# Side-chain replacements in an antibody Fv against PPT2

The target was human lysosomal thioesterase PPT2: SYKPVIVVHGLFDSSYSFRHLLEYINETHPGTVVTVLDLFDGRESLRPLWEQVQGFREAVVPIMAKAPQGVHLICYSQGGLVCRALLSVMDDHNVDSFISLSSPQMGQYGDTDYLKWLFPTSMRSNLYRICYSPWGQEFSICNYWHDPHHDDLYLNASSFLALINGERDHPNATVWRKNFLRVGHLVLIGGPDDGVITPWQSSFFGFYDANETVLEMEEQLVYLRDSFGLKTLLARGAIVRCPMAGISHTAWHSNRTLYETCIEPWLS

The starting Fv, with heavy (HC) and light (LC) chains each numbered sequentially, was: VH: QVQLVQSGAEVKKPGSSVKVSCKASGGTFSSYAISWVRQAPGQGLEYLGYIIPEYGTANYNEKFKGRVTITADKSTSTAYMELSSLRSEDTAVYYCARGSKWFDSTPYYMDVWGQGTMVTVSS VL: DVVMTQSPLSLPVTLGQPASISCRSSQSLVHSDGNTYLYWFQQRPGQSPRRLIYKVSNRDSGVPDRFSGSGSGTDFTLKISRVEAEDVGVYYCMQGTYWPPTFGQGTKLEIK

Predicted complex (target, then binder):
Amino acid sequence: SYKPVIVVHGLFDSSYSFRHLLEYINETHPGTVVTVLDLFDGRESLRPLWEQVQGFREAVVPIMAKAPQGVHLICYSQGGLVCRALLSVMDDHNVDSFISLSSPQMGQYGDTDYLKWLFPTSMRSNLYRICYSPWGQEFSICNYWHDPHHDDLYLNASSFLALINGERDHPNATVWRKNFLRVGHLVLIGGPDDGVITPWQSSFFGFYDANETVLEMEEQLVYLRDSFGLKTLLARGAIVRCPMAGISHTAWHSNRTLYETCIEPWLS
Amino acid sequence: QVQLVQSGAEVKKPGSSVKVSCKASGGTFSSYAISWVRQAPGQGLEYLGYIIPEYGTANYNEKFKGRVTITADKSTSTAYMELSSLRSEDTAVYYCARGSKWFDSTPYYMDVWGQGTMVTVSS
Amino acid sequence: DVVMTQSPLSLPVTLGQPASISCRSSQSLVHSDGNTYLYWFQQRPGQSPRRLIYKVSNRDSGVPDRFSGSGSGTDFTLKISRVEAEDVGVYYCMQGTYWPPTFGQGTKLEIK
């Protein structure tokens, strides 16, 4: 039988968005127990990411306990950050495949329609004034806002991303790294036609330098210092990169070719 | 200096399939998108799809209704395009082209083109 | 799919005179990263296409400086400042911002 699959949605999202993904899993892996977590739906997805991590942790514990052979995570967009933090804070997780579906793993630095809805007077070059304040850090989007032109403010103010990346000292950093490294595979999915994640390479742990030139994962300081385990995972052959062009942000969980190419092989 | 050399011309009957090869020399292959484009006689250019050989990830233009398959062999630096259920309107010159690295924003740059392969579909 | 419309489709030009080819897209070609992925290709008779211009206005290596690209949003232009005999062929614009990449119909440049 197949390992259970847990699905974690993104910003302004709900469990309904995954109906096509559920269909694909049922066709290729019949009998698989799939749970799409129905927490922090819609506007609740704006709550601080640490609050969301706590809630999702409580929901996954009984699912993992019933599956001692392991589970898989499929985590979409903002949900991929929730899942990565979850894997760091849980010393008893049994996740085999962590499938990150177009998630802003190294942060976000882009004006999108729904970002404009949230911050209607802001442009990306000015959002640091809001996001790198205590008030701004109460919103999930600001928890992973990463302005490459104000790195000192990011490092000081980020209550979430700088911590889970090990970019700022934290007493639990060594334990979080140890916990994250228990994952069997890290499957990174994304592509240039996403349209929302900026830079789209954030889904592969790439990000802008100060000149807005995108550096690959292997060029990032967090990789080079192995701050939370990326270098160790790559050396084990545990990182799978599956880039696919032609897929918009809202289509990652409803594209059959993407599923068959990038997701299906990892749902043992 | 990268060069793309394609397989020779083919004559096929309706309903059969064709597989065109594209061999890269003089440069790196696996980390670049390899695109396929066709041109019917006297007509414009039509994009078929691409592959990133390092990851085996390919995507296809929906117009070809699942008839096109693009693959690659990293060990021989060769990409392949296979078109099945051939029709007379598939008569065209088929080009491969090397794009930019997969990590760049648009892998469809097509900065280096193969010489083209004429595929004729007739009964 | 993004529709790319070229004008004119046939362009007879006197040797040594300027030529201008227009390309219009059905939607803005500005990518979320701020770049505009609009390309120009030249196809001489009996040859493979050759890229001339990438990202609106950047000439490829070996392309003469008499070729220039301009435009923004949905409207783009390829100009040849002084047409030479070797410029005969078909010119295509292409957008690479949205999947799938799409080409204009082509503009056949001829010496009259």

All structures and effects on binding described here were predicted computationally, not measured in a laboratory.

## 1. HC S31→N and N59→H

With HC S31→N and N59→H introduced, binding was predicted to improve. In CDR-H2, the histidine kept the asparagine's hydrogen bond to the target's A245 backbone and added packing against M244 and G246. HC 31 made no steady contact either way, so the ring was the likelier contributor, though it was not tested alone. This variant became the template for further replacements.

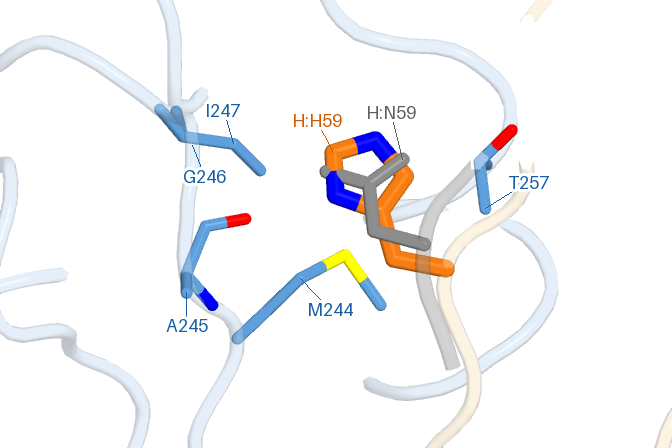
HC N59→H beside target M244, A245 and G246, with the old side chain gray, the new one orange and target residues blue. Dashes in these pictures mark polar contacts in a single prediction; the text goes by what most predictions agree on, which may be fewer bonds.

## 2. LC W99→N

LC W99→N greatly weakened predicted binding. The CDR-L3 tryptophan had rested on target G246, and without it the Fv could not be placed reliably. Glycine leaves its backbone exposed, which a broad ring probably covered better than a small amide could. The template was kept.

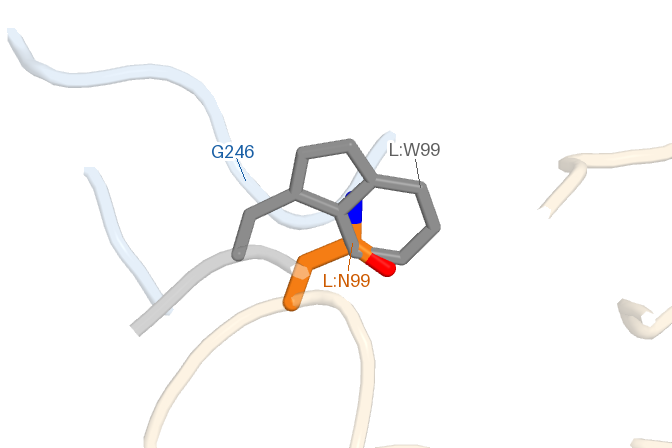
LC W99→N beside target G246.

## 3. HC K101→R

Once HC K101→R was made, the modelled interaction was strengthened. The CDR-H3 lysine had no steady partner, whereas arginine formed a salt bridge with target E216. The charge was unchanged, so arginine's reach and forked tip probably made the difference. It entered the template.

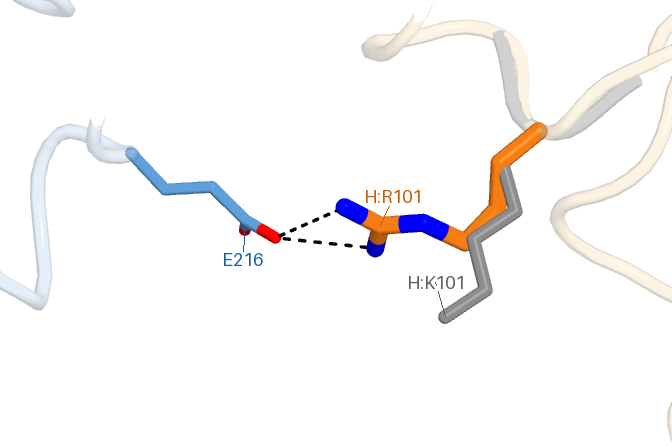
HC K101→R beside target E216.

## 4. HC H59→N and R101→K, LC P101→Y

When HC H59→N, HC R101→K and LC P101→Y were introduced, predicted binding fell sharply. The CDR-L3 tyrosine packed against and hydrogen-bonded to target D193, where proline had made no steady contact. However, the reversions gave up the histidine's packing and the salt bridge to target E216, so the tyrosine's own effect was unclear. None was kept.

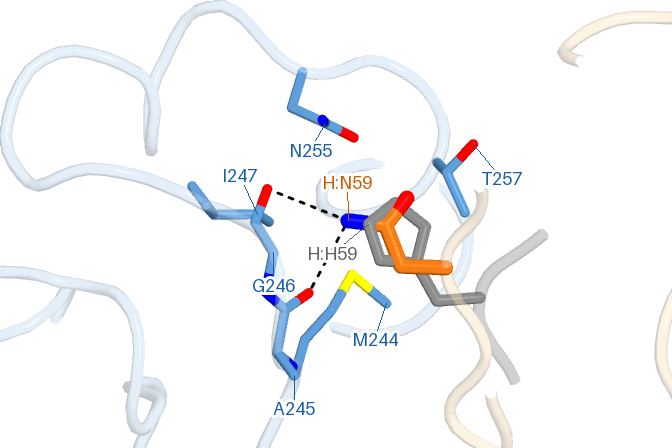
HC H59→N near target M244, A245 and G246.

## 5. HC H59→Y and R101→K

HC H59→Y with R101→K greatly weakened computed binding, and no dependable pose emerged. Lysine had been compatible with a defined interface in variant 1, which pointed to the tyrosine, perhaps too bulky beside the target's M244–G246 loop. The template stood.

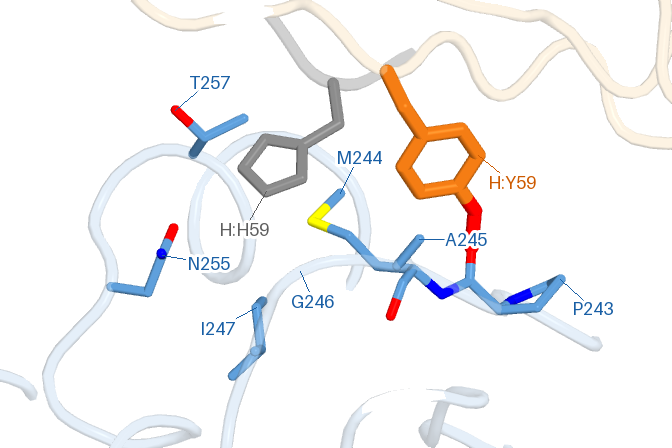
HC H59→Y along target P243 to I247.

## 6. HC H59→N, R101→K and F103→L

Once HC H59→N, R101→K and F103→L were made, the predicted interaction was severely undermined. The CDR-H3 phenylalanine had lain against target Q201, V214, L215 and E216. Leucine kept the backbone hydrogen bond to Q201 but packed against W200 instead. Losing the flat ring may have compounded the loss of the histidine packing and arginine salt bridge. All were discarded.

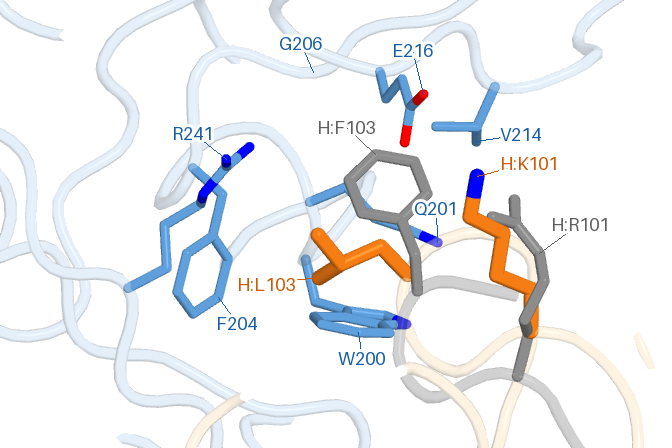
HC F103→L and R101→K near target W200, Q201, V214 and E216.

## 7. HC H59→L, W102→I, S105→Y and T106→S

With HC H59→L, W102→I, S105→Y and T106→S introduced, binding was expected to stay about the same. Leucine lost the hydrogen bond to target A245 but touched G246 and T257. In CDR-H3, isoleucine kept target W200 and P243, lost F204 and R241, and gained P192. Tyrosine filled out a marginal contact with target P192 and W200, while HC 106 let go of P192. Gains and losses may have cancelled, and the template was retained.

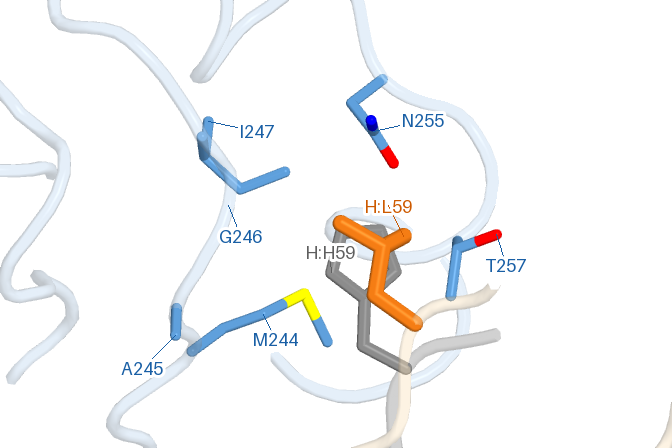
HC H59→L near target A245, G246 and T257.

## 8. HC A58→L, W102→I, S105→I and T106→L, LC W99→N

HC A58→L, W102→I, S105→I and T106→L, together with LC W99→N, made predicted binding far weaker. No reliable complex remained from which to read new contacts. Both tryptophans had packed against the target, and removing the LC one had been damaging by itself, so the HC replacements could not be judged. None was carried forward.

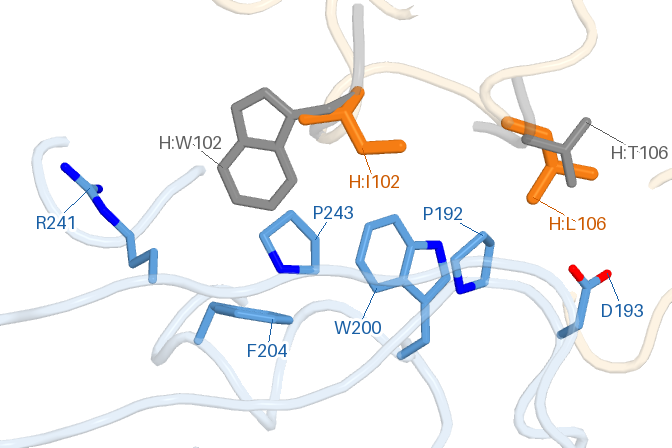
HC W102→I and T106→L near target P192, W200, F204 and P243.

## 9. HC A33→Y, Y50→R, H59→N and R101→K, LC H31→R

Once HC A33→Y, Y50→R, H59→N and R101→K were made along with LC H31→R, the computed interaction was strengthened. Both new arginines formed salt bridges with target D193. LC R31 kept a hydrogen bond to the target's P192 backbone, while HC R50 lost the tyrosine's bond to A245. HC Y33, in CDR-H1, grazed target P192, W200 and A245, and HC N59 bonded to the backbone of A245 and G246. Gains around the acidic loop plausibly outweighed the lost bridge to target E216, though no replacement was isolated. All entered the template.

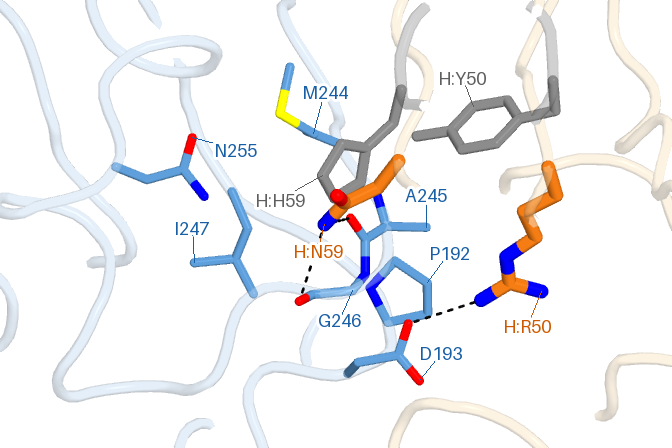
HC H59→N and Y50→R near target D193, A245 and G246.

## 10. LC S32→Y and K55→Q

When LC S32→Y and K55→Q were introduced, predicted binding weakened greatly. The CDR-L1 serine had nestled against target G110 and T198, hydrogen-bonding to T198 and, backbone to backbone, to D111. Tyrosine instead met target G195, V196 and the I197 backbone, and LC D33 lost its bond to target R124. LC 55 had no steady contact, suggesting that the large ring displaced the loop. Neither was kept.

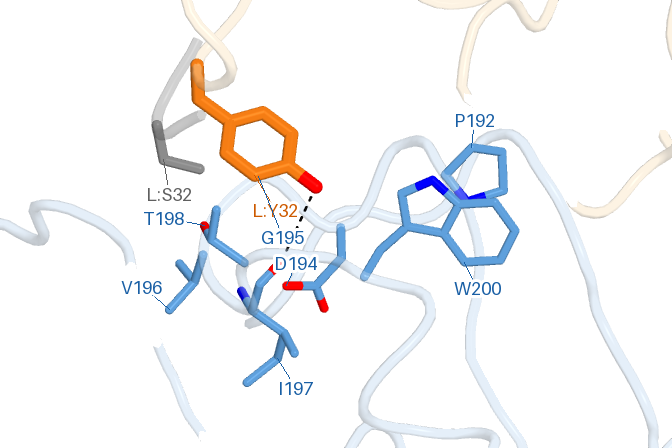
LC S32→Y beside target G195 to T198.

## 11. HC N59→L

HC N59→L sharply weakened modelled binding and left the pose uncertain. A leucine side chain cannot reproduce the amide's hydrogen bonds to the backbone of target A245 and G246. Leucine had been tolerated amid different residues in variant 7, so the need for those bonds apparently depended on context. The asparagine stayed.

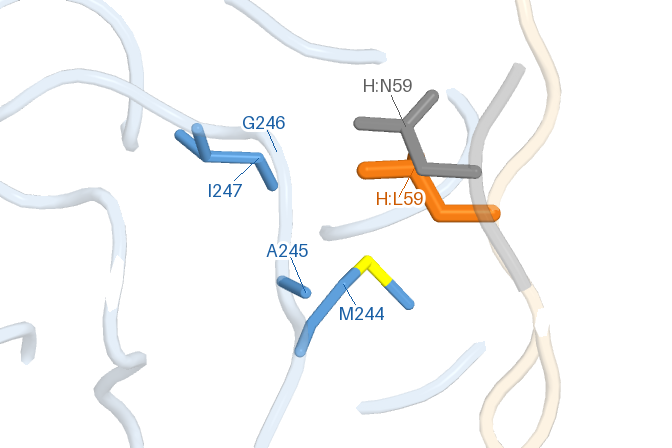
HC N59→L beside target M244 to I247.

## 12. HC N31→T, LC S32→Y and Y98→R

Once HC N31→T, LC S32→Y and LC Y98→R were made, the predicted interaction was badly undermined. LC Y32 traded the serine's network for packing on target G195, and the HC R50 salt bridge to target D193 disappeared. The other replaced positions had no steady contacts, although indirect effects remained possible. The template was unchanged.

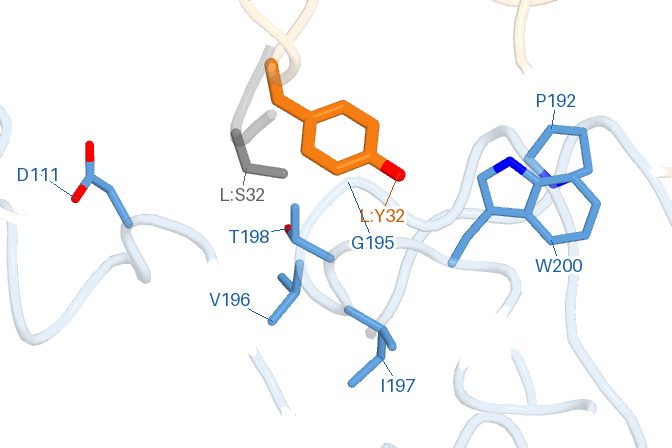
LC S32→Y near target D111, G195 and T198.

## 13. HC N31→T and R50→I

With HC N31→T and R50→I introduced, binding was predicted to improve. Isoleucine gave up the salt bridge to target D193 but still packed against A245. Elsewhere, HC T57 reached target T261, HC N59 met M244, and HC S105 hydrogen-bonded to W200. A compact hydrophobic residue may have let CDR-H2 settle better, though its effect was not separated from that of the noncontacting HC T31. Both joined the template.

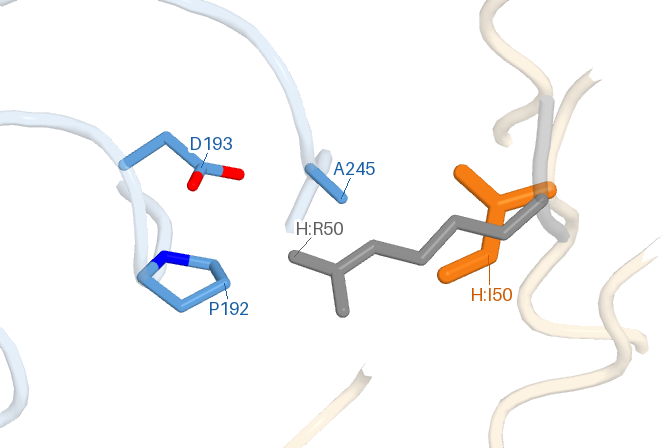
HC R50→I near target P192, D193 and A245.

## 14. HC N61→A, LC S32→Y and D33→T

HC N61→A with LC S32→Y and D33→T slightly weakened predicted binding. The HC framework position had no steady contact. Tyrosine lost the hydrogen bonds to target D111 and T198, and threonine lost the backbone bond to R124. The ring did bond to target I197 and pack on G195, V196 and T198, perhaps limiting the cost. The variant was dropped.

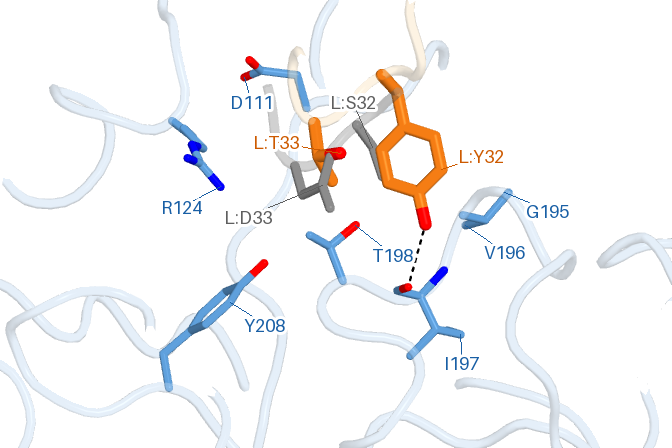
LC S32→Y and D33→T near target D111, R124 and T198.

## 15. HC I52→L, LC S32→Y and D33→T

Once HC I52→L was made with LC S32→Y and D33→T, the modelled interaction was undermined. CDR-L1 again lost its bonds to target D111, R124 and T198. Leucine, like isoleucine, touched target P243, but HC W102 lost target W200 and HC F103 lost L215. The different branching may have shifted neighboring CDR-H3. The template stood.

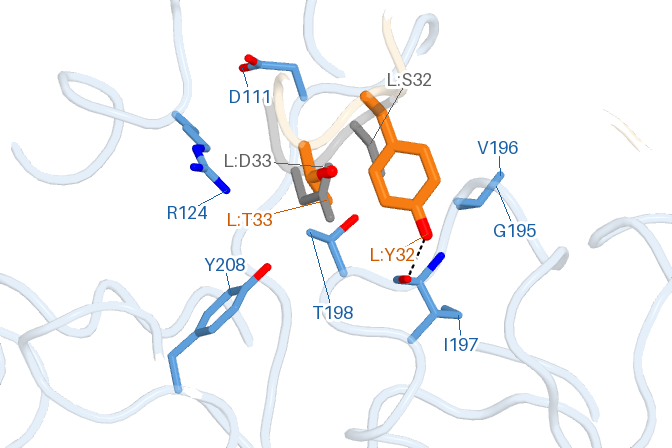
LC S32→Y and D33→T near target R124, G195, T198 and Y208.

## 16. HC T31→N, I50→Y and D104→E

When HC T31→N, I50→Y and D104→E were introduced, computed binding weakened. Tyrosine regained its hydrogen bond to the target's A245 backbone, but HC N59 lost target M244 and G246, and HC T57 lost its packing on P243. HC 104 remained marginal and HC 31 out of steady contact, so the ring may have crowded its neighbors. None was adopted.

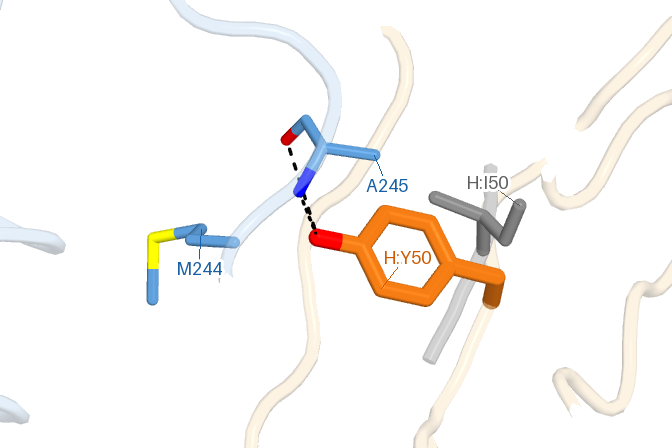
HC I50→Y beside target M244 and A245.

## 17. HC T106→E, LC S32→Y and D33→T

HC T106→E with LC S32→Y and D33→T slightly weakened predicted binding. Neither residue at HC 106 had a steady partner. Tyrosine again lay along target G195–T198, which apparently fell short of replacing the lost CDR-L1 hydrogen bonds. The template was kept.

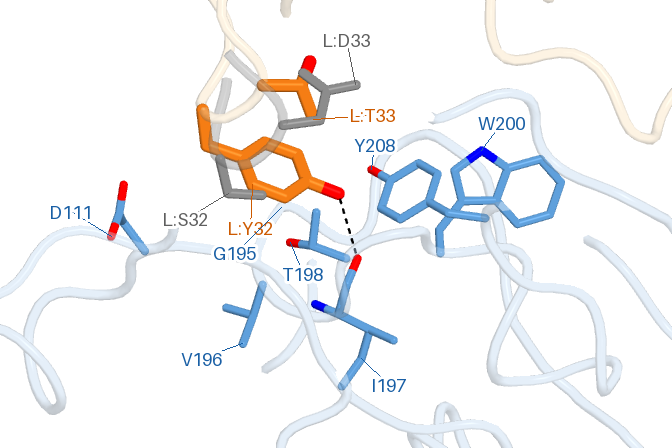
LC S32→Y and D33→T near target G195, V196, I197 and T198.

## The final design and what the predictions favored

Variant 13 was best overall, with far better predicted binding than the start. Its net replacements were HC S31→T, A33→Y and Y50→I, and LC H31→R: VH: QVQLVQSGAEVKKPGSSVKVSCKASGGTFSTYYISWVRQAPGQGLEYLGIIIPEYGTANYNEKFKGRVTITADKSTSTAYMELSSLRSEDTAVYYCARGSKWFDSTPYYMDVWGQGTMVTVSS VL: DVVMTQSPLSLPVTLGQPASISCRSSQSLVRSDGNTYLYWFQQRPGQSPRRLIYKVSNRDSGVPDRFSGSGSGTDFTLKISRVEAEDVGVYYCMQGTYWPPTFGQGTKLEIK

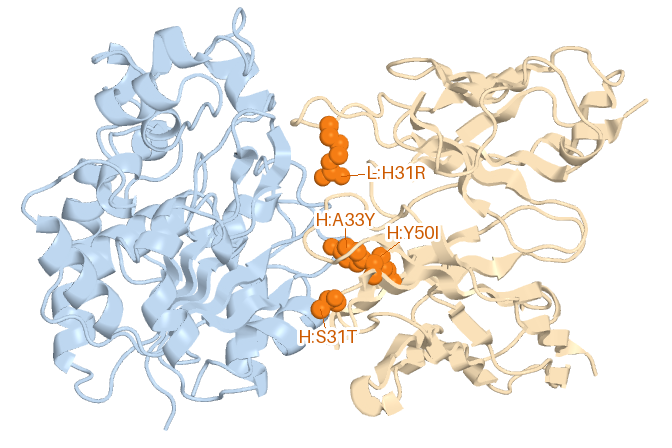
The final complex, with PPT2 pale blue, the Fv pale orange and side chains that differ from the start as orange spheres.

Along target R241–G246, the predictions favored compact hydrophobic residues at HC 50 and 52, a ring at HC 55, and polar side chains at HC 57 and 59 that could bond to exposed backbone. Asparagine and histidine both served at HC 59. Tryptophan at LC 99 covered target G246, while HC W102 and F103 supplied aromatic packing around target W200–F204 and V214–E216.

Around target P192 and D193, the preferred combination was arginine at LC 31 with tyrosines at HC 33 and 108, although the final model showed hydrogen bonds and packing there rather than salt bridges. A small serine at LC 32, beside LC D33, suited target D111, R124 and T198. Arginine at HC 101 helped an earlier template but was not retested in the final one.

The predictions argued against shrinking LC W99, against tyrosine at LC 32 or HC 59, and against leucine at HC 59 without accompanying changes. New contacts did not reliably make up for disturbing established backbone hydrogen bonds.